Changing a nanobody against an archaeal VapC9 protein

The target is a VapC9 PIN-like domain-containing protein from Archaea, and the sequence may cover just one domain.

Target sequence: MQKVLVDTCGWVAIVEAGLHLDQELSNLVGTFELVLLKSVEEELQEIQAQRAGTLLLDLLEKKSIQGEPPADAGNHTDDHLLALAKENSWPVITVDTGLKQRLVETGCQVIEVAQRRRLRMLK

The site includes helical stretches around target Val15, Ile47 and Leu59, and loops around target Gly18, Thr54 and Arg117.

The binder is a 122-residue nanobody with three variable loops, CDR1 to CDR3. Numbering is sequential along each chain and follows no antibody scheme.

Starting binder: QVQLQESGGGSVQAGGSLTLSCAASGYTDSFNIMGWFRQAPGKENEGVAAILSGIGVTTYADSVKGRFTISRDNAKDTVYLRMNSLKPEDTAIYYCASIVLIARHLSLEVYWGQGTQVTVSS

Computed backbone of the complex, before any changes:
């Protein structure tokens, strides 16, 4: 079972694209579990400050297990994701150009939202 | 702009069933999440059920799991809430909502219907 980290912008991009997450992600990595970090959860709560927002987090929580960053990873979500991805060799779903570059430079796998409602592995 | 029109509300006895409909129009190609919220007198607005386009994932409030079913008719851009085994505590104004997400800015816009009353008498 492949653990896959999800960045806030990655989740929003998946939902924005309307792609078939289970089908697309299983085609890339097989049987999987999404890992939801507290810092990503907090960012989604901030996006959801308007009344509609509980549904976005509820849907992600339904698809995810809880994960914790290393204690010394700092406070920034990007640092949390990078630390766990590096330590565990878990791919990260993100569309943030800066985080993608940091992940690639560190040798971590990146999954991005591609055109036409697809996911793809960035090489 | 996106417009949402609910229908199907009304009064029923406890144990009864109702089906709510929400027809969406406007820029429907960008509908990402459609869902139902409800507001009972003196209570905060709460999410009831939601469905993601394309992903097929649904979620339900704990209080309605097993009794309510959300579905979407892809051909008509219509979302349904089938409510079975209704209880007096399900009495509320039910609102359809559509959430449009903009990942680049980590932002969302929410479009609401006008609401439809559901009353469940004991």
């Amino acid at each position: 079972m492949q653990k896959v980290l999800v960045d806030t912008c990655g989740w929003v991009a998946i939902v924005e694209a309307g792609l078939h997450l289970d089908q697309e992600l299983s085609n890339l990595v097989g049987t999987f579990e999404l890992v939801l970090l507290k810092s990503v959860e907090e960012e989604l709560q901030e996006i959801q400050a308007q009344r509609a927002g509980t549904l976005l987090l509820d849907l992600l929580e339904k698809k995810s297990i809880q994960g914790e960053p290393p204690a010394d990873a700092g406070n920034h979500t990007d640092d949390h994701l990078l630390a766990l991805a590096k330590e565990n060799s878990w791919p990260v779903i993100t569309v943030d150009t800066g985080l993608k570059q940091r992940l690639v430079e560190t040798g971590c796998q990146v999954i991005e939202v591609a055109q036409r409602r697809r996911l793809r592995m960035l090489k | 702009q996106v417009q949402l029109q609910e229908s199907g509300g009304g009064s029923v006895q406890a144990g009864g069933s109702l089906t709510l409909s929400c027809a969406a129009s406007g820029y429907t190609d960008s509908f990402n999440i459609m869902g139902w919220f409800r507001q009972a007198p003196g209570k905060e607005n709460e999410g009831v059920a939601a469905i993601l386009s394309g992903i097929g994932v649904t979620t339900y409030a704990d209080s309605v799991k097993g009794r309510f079913t959300i579905s979407r008719d892809n051909a008509k851009d219509t979302v349904y809430l089938r409510m079975n085994s209704l209880k007096p505590e399900d009495t509320a104004i039910y609102y359809c909502a559509s959430i449009v997400l903009i990942a680049r800015h980590l932002s969302l816009e929410v479009y609401w219907g006008q609401g439809t009353q559901v009353t469940v008498s004991s």

Every structure and binding outcome here is a computed prediction, not a measurement. Each mutant is built on the best design so far and compared with it.

1. Q: The starting binder has no reliable placement on the target. What's the verdict on Leu52 to Gln in CDR2 with Ile99 to Leu in CDR3? A: Unfavourable, with weaker predicted binding. The mutant's placement is also uncertain, so contacts offer no explanation.

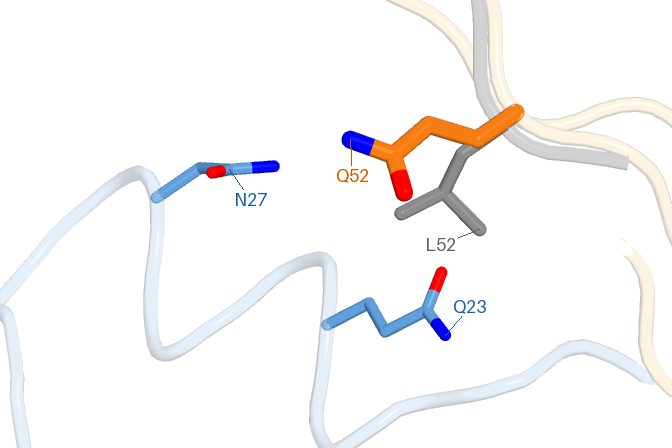
Leu52 to Gln near target Gln23 and Asn27, with the old binder laid onto the new pose (old side chain gray, new orange, target residues blue). These views use one predicted model apiece and draw its polar contacts as dashes; the description keeps to bonds found in a majority of the models.

2. Q: Is Ile55 to Thr in CDR2 with Leu106 to Val in CDR3, again with no dependable contacts to start from, an upgrade or a downgrade? A: A predicted downgrade. Both changes trim hydrophobic side chains, but with the pose unresolved the cause is unknown.

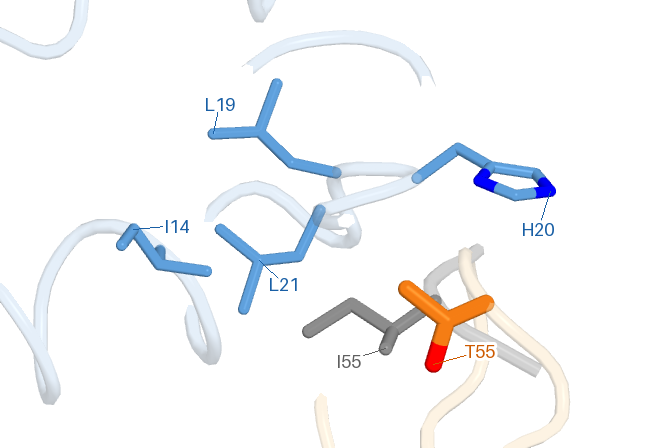
Ile55 to Thr, with target Ile14, Leu19, His20 and Leu21.

3. Q: Were the starting binder to carry Leu52 to Arg alone, how would it fare? A: Likely worse. Neither version docks convincingly, so the new charge cannot be linked to any contact.

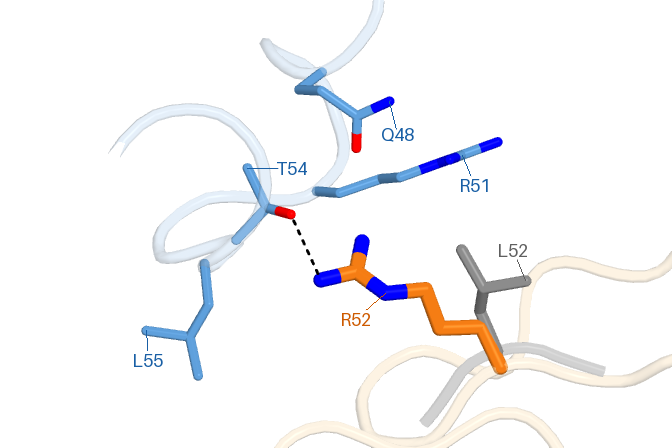
Leu52 to Arg near target Gln48, Arg51, Thr54 and Leu55, with the old binder laid onto the new pose.

4. Q: Ile55 has no established partners. Does Ile55 to Leu retain, exceed or fall short of the starting design's binding? A: It far exceeds it in the prediction and is kept. A defined pose appears, with binder Leu55 against target Leu21 and Lys63 and its backbone hydrogen bonding to that lysine. Leucine branches farther from the backbone than isoleucine or threonine, which may suit this spot.

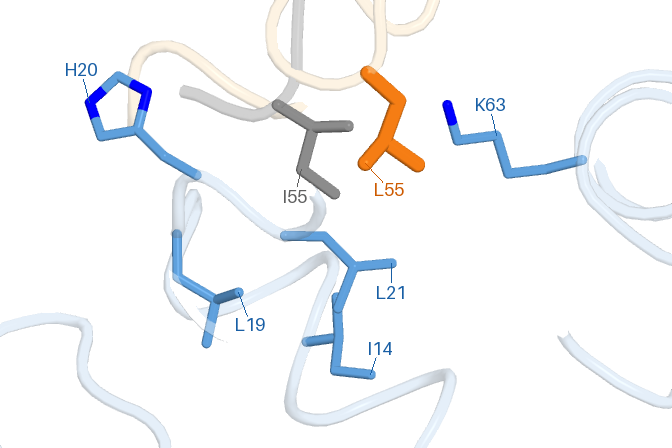
Ile55 to Leu, with target Ile14, Leu19, His20, Leu21 and Lys63.

5. Q: Ile33 in CDR1 rests on target Val15 and Leu59, while Ile102 in CDR3 only grazes target Val12 and Glu16. Does Ile33 to Phe with Ile102 to Arg enhance binding? A: Yes, predicted binding improves greatly, and both are kept. Phe33 additionally reaches target Leu55 and Leu56, and Arg102 forms a salt bridge with target Glu16. Fuller hydrophobic coverage and charge pairing could each help, but their shares cannot be separated.

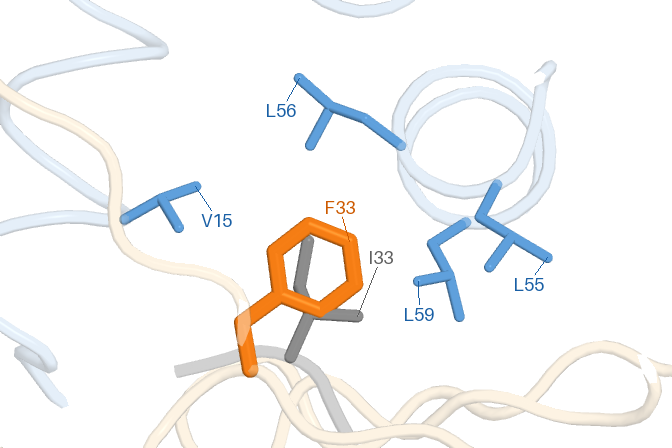
Ile33 to Phe, with target Val15, Leu55, Leu56 and Leu59.

6. Q: Leu52 touches target Val15 and Leu59, and Leu108 in CDR3 touches target Ile47, Gln48 and Ala52. Would you expect Leu52 to Val with Leu108 to His to loosen the hold? A: Yes, the modelled hold loosens sharply. Val52 keeps the same partners and His108 hydrogen bonds to the backbone of target Ile47 and Ala49, but binder Glu109 loses its salt bridge to target Arg51. The new bonds may not make up for that and the lost leucine surface.

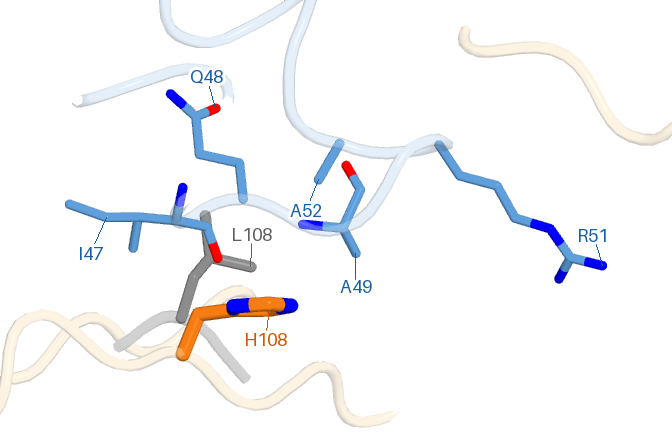
Leu108 to His, with target Ile47, Gln48, Ala49, Arg51 and Ala52.

7. Q: Asn32 in CDR1 touches target Gly18 and hydrogen bonds to target Val15's backbone, while Gly54 in CDR2 bonds backbone to backbone with target Leu21. What's the verdict on Asn32 to Ser with Gly54 to Ser? A: Favourable: predicted binding improves, and both carry forward. Ser32 gives up its bond and merely brushes target Gly18, while Ser54 keeps its bond and settles against that glycine. Binder Phe33 and framework Phe37 move from target Leu55 onto Thr54, so the gain may reflect better overall seating.

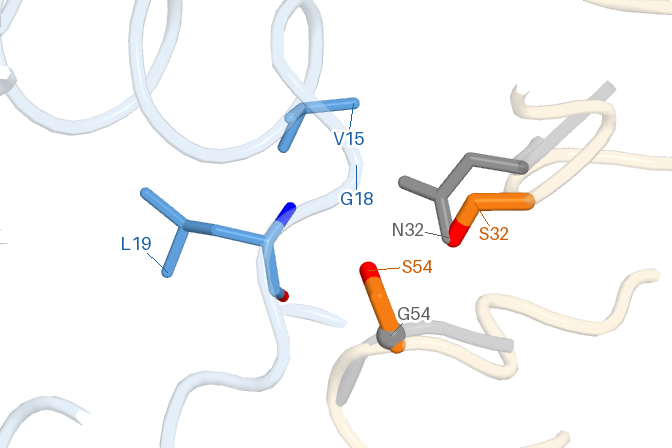
Gly54 to Ser and Asn32 to Ser, with target Val15, Gly18 and Leu19.

8. Q: Ile99 lies against target Thr54. Is Ile99 to Ser an upgrade or a downgrade? A: A computed downgrade. Ser99 makes no lasting target contact, and binder Phe33 leaves target Val15. Isoleucine's shape and bulk probably support the surrounding packing.

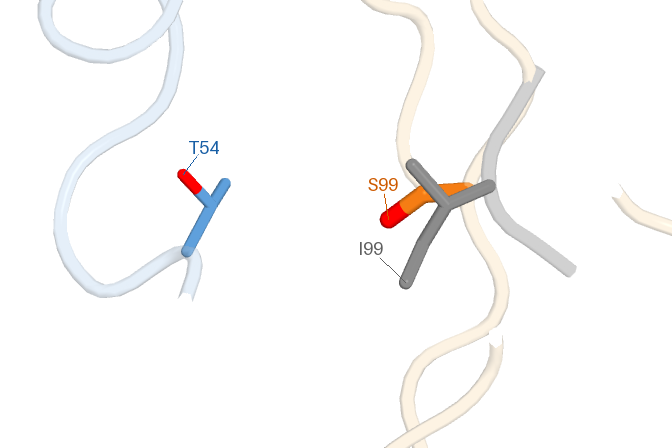
Ile99 to Ser, with target Thr54.

9. Q: Ser54 meets target Gly18 and Leu21, and Ser107 in CDR3 skims target Gln50. Were the binder to carry Ser54 to Asp and Ser107 to Arg, how would it fare? A: Likely much worse, and its placement becomes unreliable. Aspartate may be awkward so close to target backbone, but either new charge could be responsible.

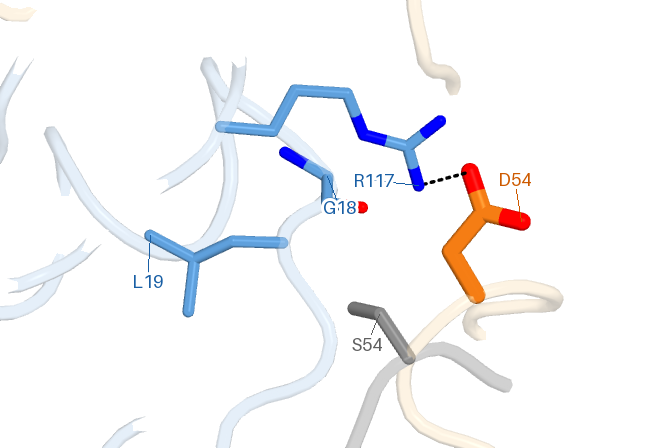
Ser54 to Asp, with target Gly18, Leu19 and Arg117.

10. Q: The backbone of Asp29 in CDR1 hydrogen bonds to target Arg117, and Val110 in CDR3 touches target Arg51. Does Asp29 to Asn with Val110 to Ala retain, exceed or fall short of the best design so far? A: It roughly retains predicted binding and is not adopted. Both contacts survive, plausibly because one uses backbone and the other needs little bulk. Binder Arg102 loses its salt bridge, suggesting that pairing is not essential.

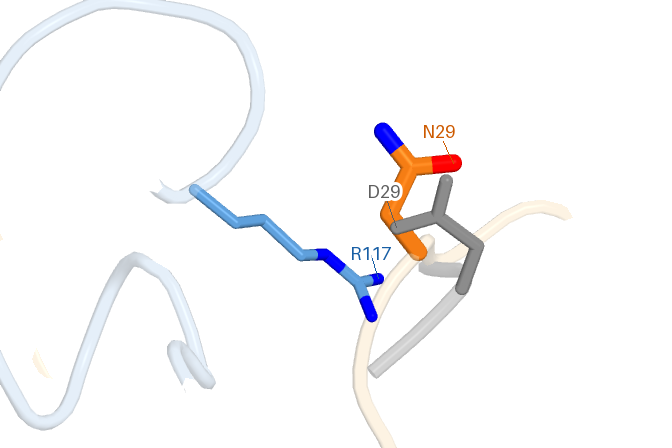
Asp29 to Asn, with target Arg117.

11. Q: Ser32 sits lightly by target Gly18, and Leu101 in CDR3 nestles among target Val12, Val15 and Leu56. Does Ser32 to Val with Leu101 to Ile enhance binding? A: No, it greatly reduces predicted binding. Ile101 keeps the same partners, while Val32 now touches target Val15 and binder Phe33 loses target Val15 and Thr54. Branching next to the backbone at either position may disturb the fit.

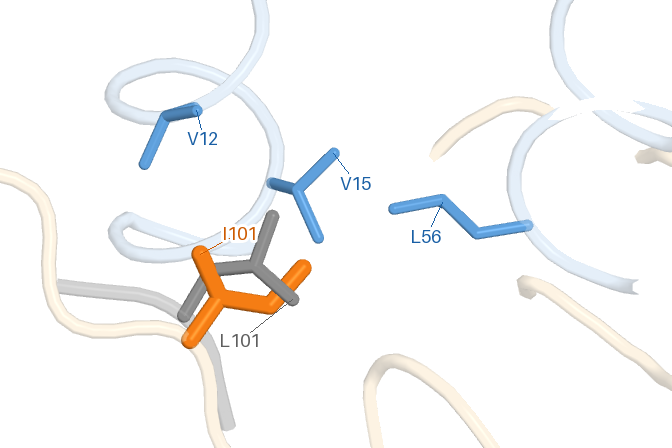
Leu101 to Ile, with target Val12, Val15 and Leu56.

12. Q: In CDR2, Ala50 touches target Leu55, and Thr59 touches target Leu55, Asp58 and Leu59. Would you expect Ala50 to Thr with Thr59 to Asp to loosen the hold? A: Yes, markedly so in the model. Thr50 still meets target Leu55. Asp59 gains a salt bridge to target Lys62 but lies close to target Asp58, so repulsion may outweigh the gain, though Thr50 could also contribute.

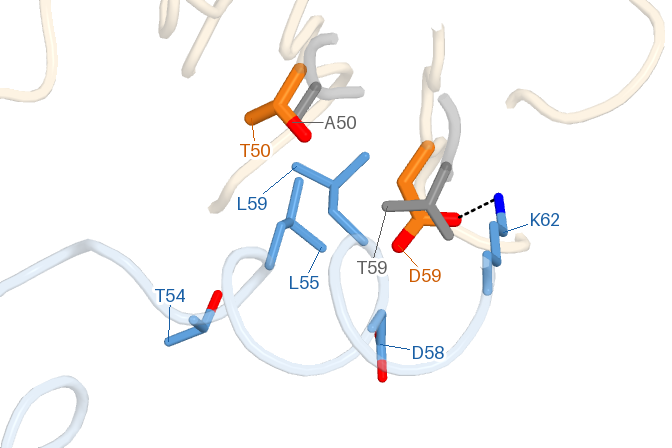
Thr59 to Asp and Ala50 to Thr, with target Thr54, Leu55, Asp58, Leu59 and Lys62.

13. Q: What's the verdict on Leu101 to Lys, replacing the side chain among target Val12, Val15 and Leu56? A: Very unfavourable, with much weaker predicted binding. The pose shifts, and Lys101 abandons that packing, leaving a backbone hydrogen bond to target Glu16. This hydrophobic patch probably suits leucine's shape and accommodates charge poorly.

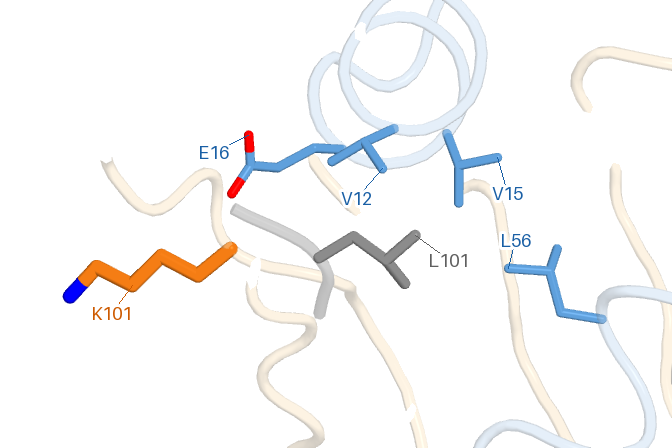
Leu101 to Lys, with target Val12, Val15, Glu16 and Leu56.

14. Q: Asp29 bonds to target Arg117, while Leu108 now touches target Ile47, Arg51 and Thr54 and bonds through its backbone to target Gln50. Is Asp29 to His with Leu108 to Met an upgrade or a downgrade? A: A predicted downgrade. His29 keeps its bond and adds contact with target Glu16. Met108 stays on target Arg51 but trades its other partners for target Gln48 and Leu56, and binder Phe33 and Phe37 leave target Thr54. That rearrangement may explain the loss.

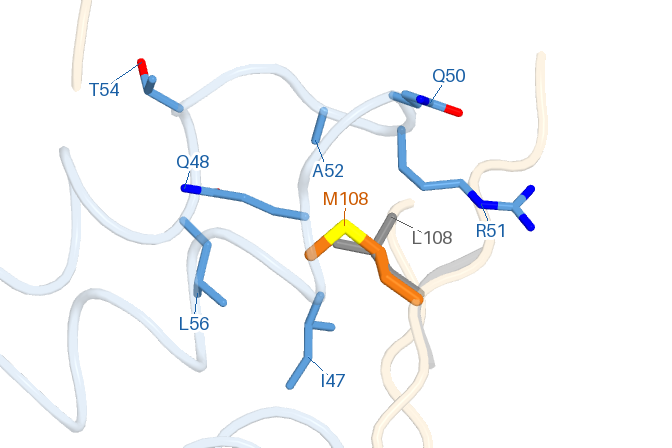
Leu108 to Met, with target Ile47, Gln48, Gln50, Arg51, Ala52, Thr54 and Leu56.

15. Q: Asp29 has its backbone bond to target Arg117, and Phe33 spans target Val15, Thr54, Leu56 and Leu59. How would a binder carrying Asp29 to Glu and Phe33 to Pro fare? A: Likely far worse. Glu29 finds no stable partner, and Pro33 reaches only target Val15. Losing the aromatic ring is a plausible cause, though proline may also distort the loop and Glu29's part is unknown.

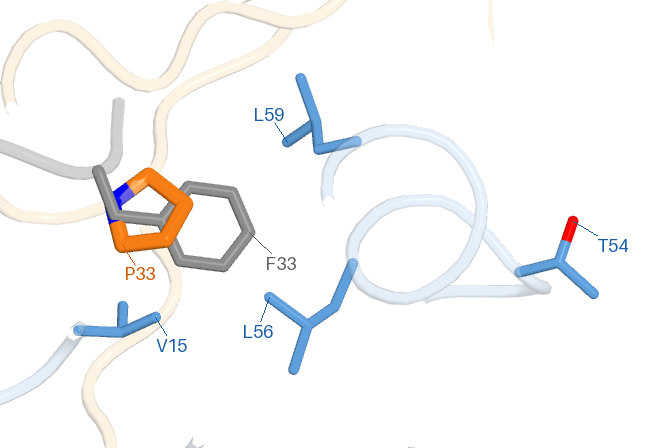
Phe33 to Pro, with target Val15, Thr54, Leu56 and Leu59.

16. Q: Phe33 covers that same patch, while Ala103 in CDR3 touches target Val12 and Ala13 and bonds through its backbone to target Glu16. Does Phe33 to Tyr with Ala103 to Leu retain, exceed or fall short of the best design so far? A: It about retains computed binding and is not adopted. Tyr33 keeps most of the packing and hydrogen bonds to the backbone of target Thr54 and Leu56. Leu103 keeps its bond and touches target Cys9, Val12 and Val95. The preserved ring and backbone bond may explain the tolerance.

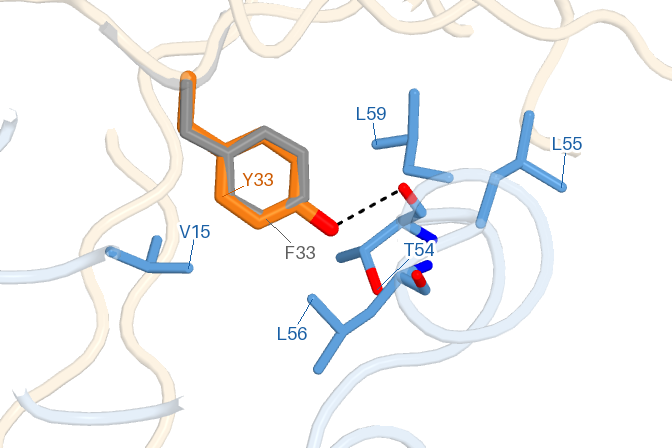
Phe33 to Tyr, with target Val15, Thr54, Leu55, Leu56 and Leu59.

The best design overall is mutant 7, carrying Asn32 to Ser, Ile33 to Phe, Gly54 to Ser, Ile55 to Leu and Ile102 to Arg. It has a confidently modelled interface and is predicted to bind far better than the start.

Final binder: QVQLQESGGGSVQAGGSLTLSCAASGYTDSFSFMGWFRQAPGKENEGVAAILSSLGVTTYADSVKGRFTISRDNAKDTVYLRMNSLKPEDTAIYYCASIVLRARHLSLEVYWGQGTQVTVSS

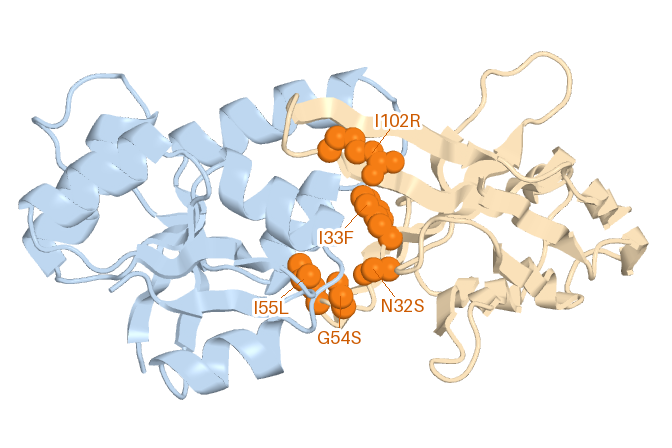
The final complex, with the target pale blue, the binder pale orange and side chains that differ from the start as orange spheres.

For this target, the predictions favour hydrophobic coverage of its Val12, Val15, Leu56 and Leu59, supplied by an aromatic ring at binder position 33 and leucines at 52 and 101. They also favour binder Leu55 against target Leu21 and Lys63, Ile99 on target Thr54, and Leu108 between target Ile47, Arg51 and Thr54. Small serines suit binder positions 32 and 54, and Arg102 complements target Glu16, though its salt bridge appears dispensable.

The clearest things to avoid, each tested alone, are lysine at binder position 101, serine at 99 and a return to isoleucine at 55. Arginine at 52 is also disfavoured, though without a reliable pose. Paired changes further caution against proline at 33 and aspartate at 54 or 59.